Side-chain changes in a minibinder against Peptidase M15A

The target was Peptidase M15A, or possibly one domain of it. Its binding site consisted mostly of loops, with parts of helices and strands. The binder was an 87-residue minibinder. All structures and effects described here came from computational prediction and may not reflect real binding.

Target sequence: MRTLFRVALGCVLSLGLLSPAEAVEKKKRHFFMKHDTTVAYTLQRVSVKANCFPDELKAILAHIAKQTGKKPVVTSGHRPRSGRSQHSHCFAADIRVPGVSEKKIVAAARSAPGIGGIGRYCNGIVHVDIGPKRTWNYC

Starting binder sequence: QPIARFRRRGMIIEVELLSRRRVRGRTYYRFRVRISFNGRTSTFTLEVYRRGRRYYWTDEDGNRGAYDPDDPNSLWAQIVRAAIALI

Modelled complex:
Amino acid sequence: MRTLFRVALGCVLSLGLLSPAEAVEKKKRHFFMKHDTTVAYTLQRVSVKANCFPDELKAILAHIAKQTGKKPVVTSGHRPRSGRSQHSHCFAADIRVPGVSEKKIVAAARSAPGIGGIGRYCNGIVHVDIGPKRTWNYC
Amino acid sequence: QPIARFRRRGMIIEVELLSRRRVRGRTYYRFRVRISFNGRTSTFTLEVYRRGRRYYWTDEDGNRGAYDPDDPNSLWAQIVRAAIALI
Repeated sequence: MRTLFRVALGCVLSLGLLSPAEAVEKKKRHFFMKHDTTVAYTLQRVSVKANCFPDELKAILAHIAKQTGKKPVVTSGHRPRSGRSQHSHCFAADIRVPGVSEKKIVAAARSAPGIGGIGRYCNGIVHVDIGPKRTWNYC
Repeated sequence: QPIARFRRRGMIIEVELLSRRRVRGRTYYRFRVRISFNGRTSTFTLEVYRRGRRYYWTDEDGNRGAYDPDDPNSLWAQIVRAAIALI
């Protein structure tokens, strides 16, 4: 004897929100960031501590590399005993960019997403971090 | 202790209200901030107070600022926003 309309509860709608193209683009972008972070800077010497750099700081260094056309050289990274410094948290890098002026490095850093502090020392070194937004100029 | 917790770009951030103190009719709120990523933890303190319609902060490194609701997206802005929510 007849009948039942038992429509399975449709879960059809949730799949239409993510297209294959959007998923591929997101995955491609994530993979690209990982590679750029890995190759985007060099260390001035092996004693420079950069192993703990957050991905957000690595992305800032990659952005500077892209804007200036050359990889930054990290002259100082993590400094556990530096008070009043984002270096103590492993949130900062002091950098040079060979053949690029401090003014150009600062301009590149200012446009980096997530940039915090930017400091000039007029000795070829620029400080960048992911802390509070601020600037200084010890020139 | 009241705690706010959020994620940001591979970090877990916890903001915990530790204490408050009153000076000349103004209340200062002290927080612990913990930032965890890749098995590492960074910890520092943050102090927040309200003056008029604006919130101001000082961290233990001597940095100071005001929370800008029109520019809320930096790491520090999100930390201060989380602290404000506990007040």

Each trial added mutations to the working design, the best binder so far, and was compared with it. Mutations always refer to the binder.

In trial 1, F37M+F44Y+D59L+W76Y was predicted to make the interface much weaker. Binder F37, on strand 3, had rested against target P54 and F91, F44 against target H89, and helix residue W76 against target G131 and P132, while D59 only grazed target P132. The variant could not be placed reliably, leaving the cause unresolved.

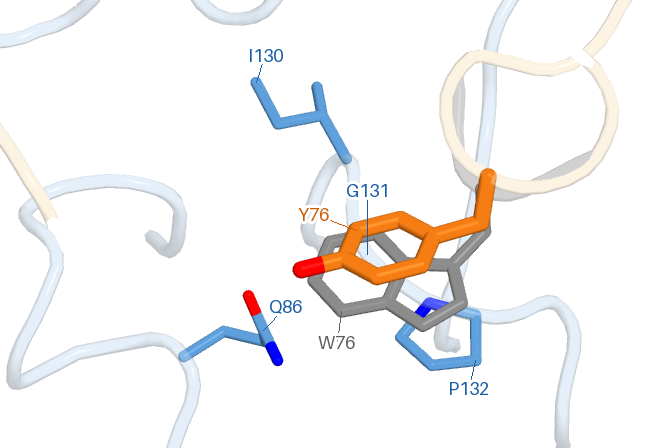
W76Y near target Q86, G131 and P132, with the variant laid onto the earlier pose, the old side chain gray, the new orange and target residues blue. In every panel, a dashed line is a polar contact in that particular model; only those that persist from model to model count as bonds in the text.

In trial 2, D61E+S74N+W76Y left predicted binding essentially unmoved. The binder's new loop asparagine, N74, hydrogen-bonded to the backbone of target I115 and G131 and lay against target K133, where serine had made no lasting contact. Binder E61 and Y76 kept their predecessors' partners. The variant was set aside.

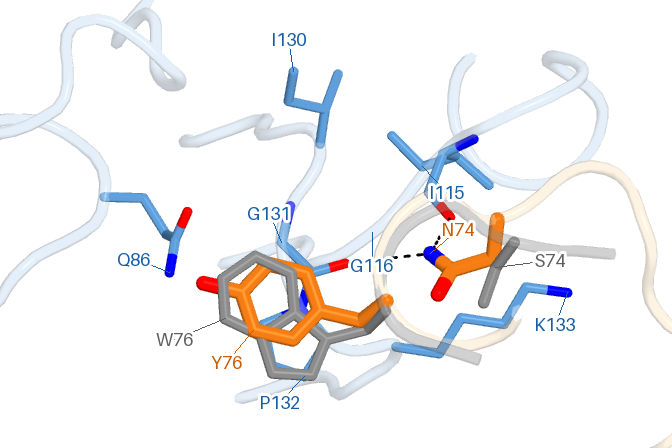
W76Y and S74N near target I115, G131, P132 and K133.

In trial 3, W76Y alone was judged strongly destabilizing for modelled binding. Tyrosine still lay against target G131 and P132, so the contacts did not explain the drop. It did suggest that the accompanying mutations in trial 2 had offset a cost.

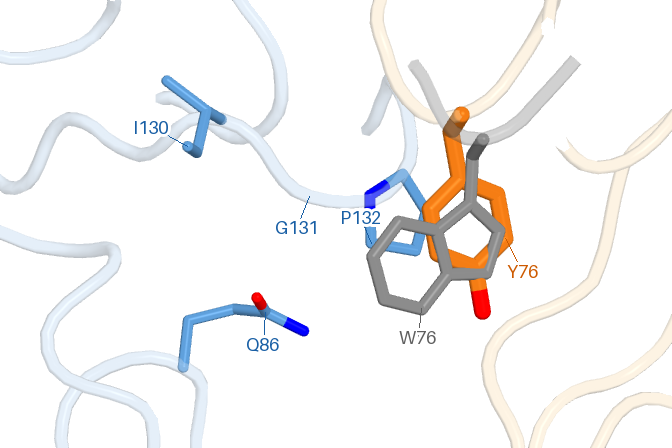
W76Y near target Q86, I130, G131 and P132.

In trial 4, D61E, in a binder loop, favored predicted binding. Glutamate kept the contact with target R84 and also reached target S85, although binder M11 left target P54. One extra methylene may have positioned the negative charge better beside the arginine. This became the working design.

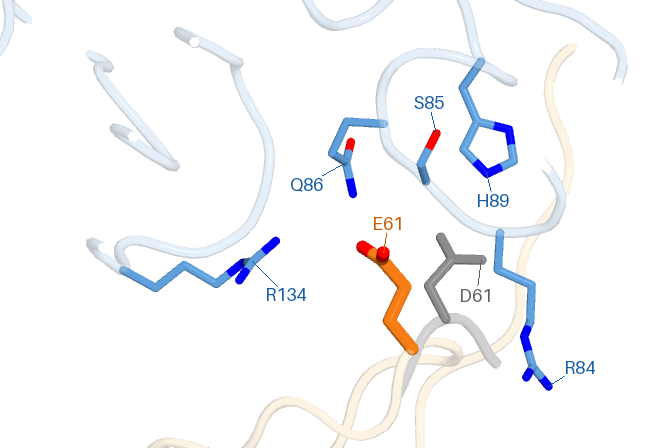
D61E near target R84, S85 and Q86.

In trial 5, F37Y, placed in the working design, left predicted binding about where it was. Tyrosine stayed against target P54 but lost target F91, while binder M11 returned to target P54. The added hydroxyl found no hydrogen bond to the target, and the mutation was not kept.

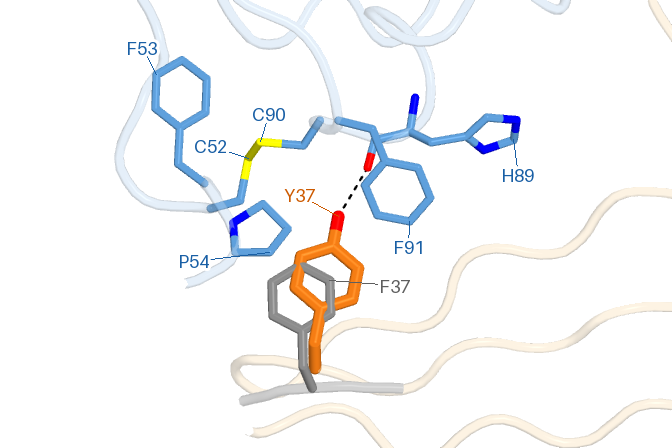
F37Y near target P54, H89 and F91.

In trial 6, under R8A+R40W+S42I+T43K, the modelled interaction was heavily disfavored. Alanine on binder strand 1 removed the salt bridge to target E56. On strand 4, I42 touched target H89 and F91 but lacked serine's hydrogen bond to that histidine, W40 traded target C52 for H78, and K43 found no stable partner. The new hydrophobic contacts may not have repaid the lost polar ones.

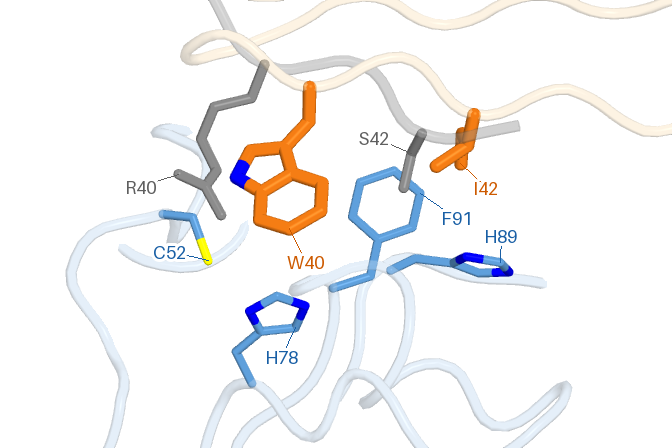
S42I and R40W near target C52, H78, H89 and F91.

In trial 7, R9L+I35L+F37M+T43D gave a much weaker predicted interface. Binder R9 had lain against target E56, I35 against target F91, and F37 against target P54 and F91, while T43 merely brushed target H89. No dependable binding arrangement emerged. Both variants containing F37M had ended this way, though neither isolated it.

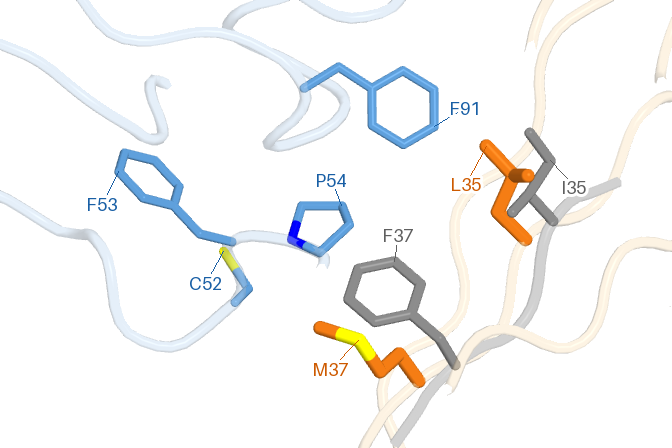
F37M and I35L near target C52, F53, P54 and F91.

In trial 8, F37N+R40Q+E61R pushed predicted binding downward. Binder N37 hydrogen-bonded to the backbone of target C52 but lost target F91, and Q40 only skimmed the surface. Binder R61 kept the contacts with target R84 and S85, but put like charges together, a plausible cost. The salt bridge from binder D71 to target K133 also disappeared.

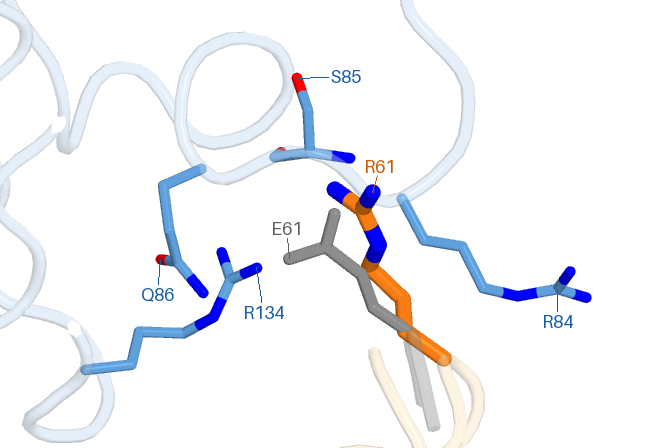
E61R near target R84, S85 and Q86.

In trial 9, the computed verdict on R8D+E61K+D71N+L75M was strongly destabilizing. The binder settled in a different orientation, with K61 against target W136 and Y138, N71 against target R79, and M75 against target Y121 instead of I130. The salt bridges to target E56 and K133 were gone, suggesting that complementary charges had helped orient the binder.

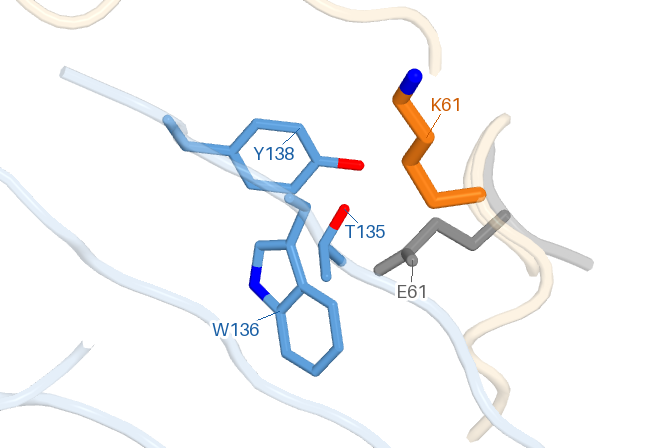
E61K near target T135, W136 and Y138, with the old binder laid onto the new pose.

In trial 10, F37H+G65H+W76Y favored predicted binding. Binder H37 retained target P54 and F91 and added a hydrogen bond to the backbone of target H89. Binder Y76 now hydrogen-bonded to target Q86, as did binder E60, while H65, on strand 6, lightly touched target P132 and K133. All three mutations entered the working design, including W76Y, whose effect evidently depended on context.

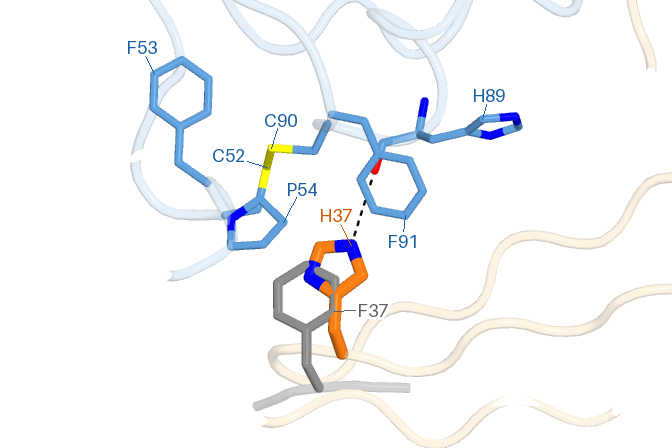
F37H near target P54, H89 and F91.

In trial 11, the reversion H65G shifted predicted binding sharply for the worse. Histidine's own contacts had been faint, but without it binder M11 lost target F91, D59 lost target P132, and E60 lost its hydrogen bond to target Q86. Histidine may have acted indirectly, since glycine tends to loosen a strand.

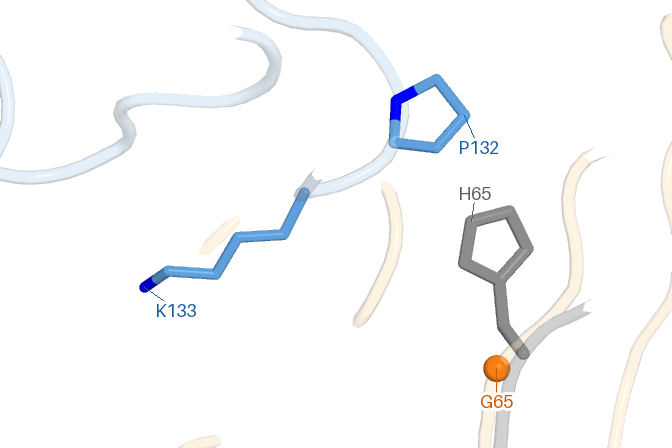
H65G near target P132 and K133.

In trial 12, under T45P, the modelled interaction was largely unaffected. Neither residue at this strand 4 position held a contact with the target. Binder E60 gained packing against target H89, while L75 left target F91 and Y76 lost its hydrogen bond to target Q86. Threonine stayed.

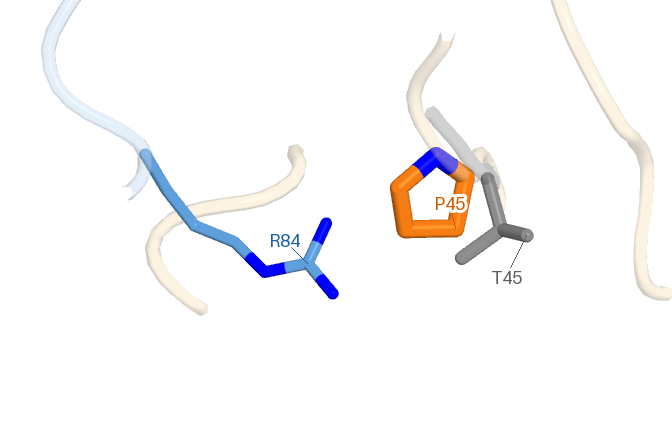
T45P with target R84.

In trial 13, E60Y made the predicted interface far weaker. The binder's loop glutamate had hydrogen-bonded to target Q86 and H89. Tyrosine lay against target R84 and Q86 and kept only the Q86 bond. Binder M11 and L75 both left target F91, and Y76 lost its hydrogen bond, so the bulky ring may have unseated the wider interface.

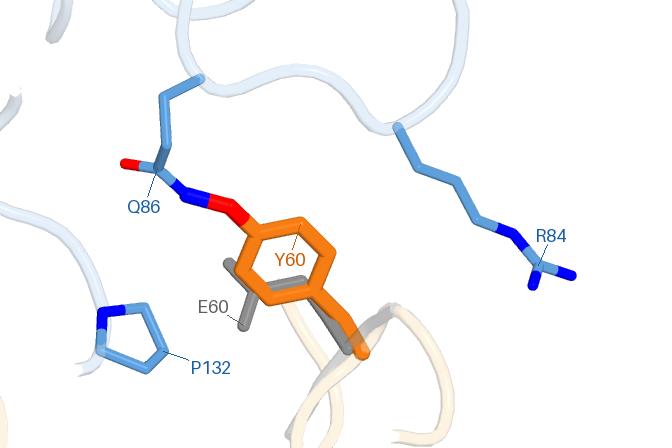
E60Y near target R84, Q86 and P132, with the old binder laid onto the new pose.

In trial 14, D59V pushed predicted binding steeply downward. Aspartate, on strand 5, had rested against target P132, which valine scarcely reached. Neighboring binder E60 lost its hydrogen bonds to target Q86 and H89, gaining a backbone hydrogen bond with target R84. The aspartate may have helped hold that loop in position.

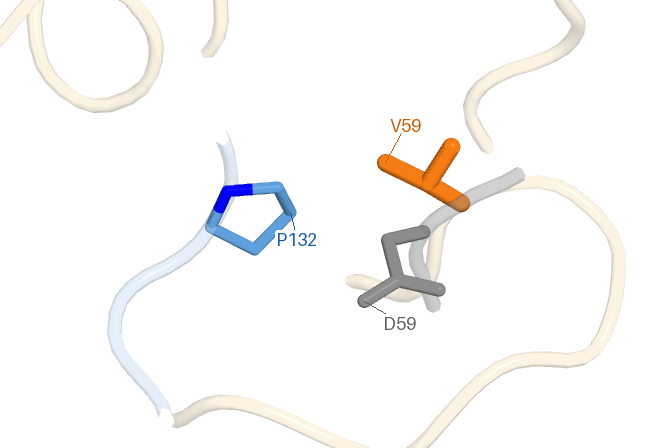
D59V beside target P132.

In trial 15, H37Y+W57F+N73A+S74N was computed to stabilize binding. Binder Y37 gave up target F91 and H89, kept target P54, and hydrogen-bonded to target D55, including its backbone. Binder N74 again bonded to the backbone of target I115 and G131, its amide being suited to exposed peptide groups. Binder F57 remained on target P132, and A73 made only glancing contacts. The set became the working design, with no mutation separately creditable.

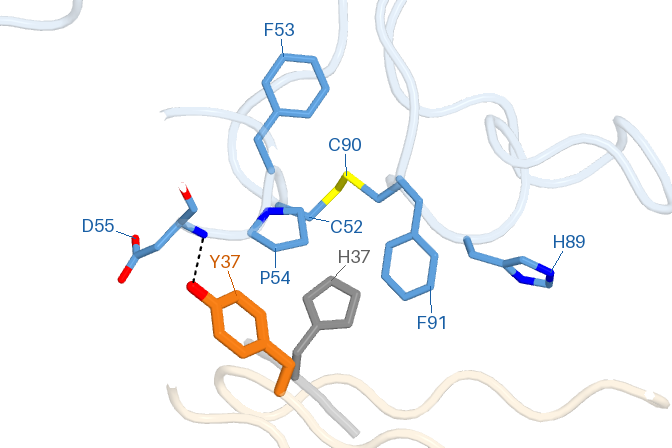
H37Y near target P54, D55, H89 and F91.

In trial 16, M11L, on binder strand 2, had a roughly neutral influence on predicted binding. Methionine had lain against target P54 and F91, whereas the shorter leucine only brushed target P54 and E56. Binder Y37 regained target F91 and the backbone of target H89, perhaps compensating. Methionine was retained.

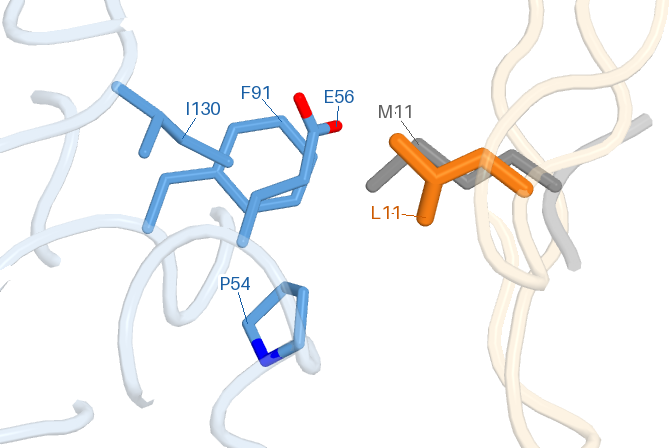
M11L near target P54, E56 and F91.

In trial 17, R9Q+F44S+E47K+Y76F shifted predicted binding unfavorably. Binder F76 kept target G131 and P132 but, lacking a hydroxyl, lost the hydrogen bond to target Q86. The small S44 hardly reached target H89, Q9 still touched target E56, and K47 had no steady partner. Either loss of contact could have contributed.

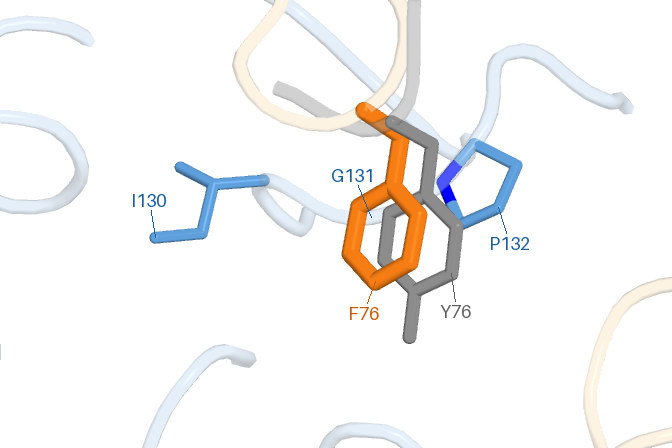
Y76F near target I130, G131 and P132, with the old binder laid onto the new pose.

The best design overall came from trial 15. It carried F37Y+W57F+D61E+G65H+N73A+S74N+W76Y relative to the start and was predicted to bind far better, with a confidently modelled interface.

Final binder sequence: QPIARFRRRGMIIEVELLSRRRVRGRTYYRFRVRISYNGRTSTFTLEVYRRGRRYYFTDEEGNRHAYDPDDPANLYAQIVRAAIALI

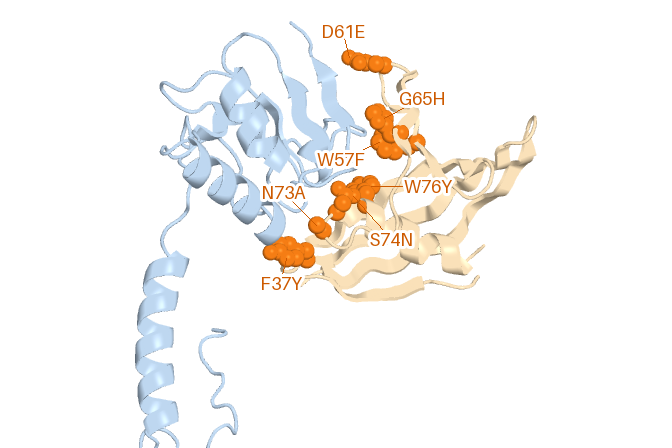
The final complex, with the target pale blue, the binder pale orange and side chains that differ from the start as orange spheres.

For this target, the predictions favored hydrophobic cover surrounded by well-placed polar groups. Binder M11, I35, L75 and an aromatic residue at 37 covered target P54 and F91, aromatic rings at binder 57 and 76 met target P132, and binder S42 and F44 engaged target H89. Binder R8 and D71 supplied opposite charges for target E56 and K133, while N74 bonded to exposed target backbone. Tyrosines at binder 37 and 76 helped only as parts of combinations, in which they reached target D55 and Q86.

The clearest single-mutation evidence favored glutamate at binder 61 and keeping D59, E60 and H65. The predictions argued against valine at 59, tyrosine at 60, glycine at 65 in the later design, and W76Y on its own. Less certainly, because these changes came in groups, they also argued against positive charge at 61, removing the salt bridges, or giving up the ring at 37 or 44.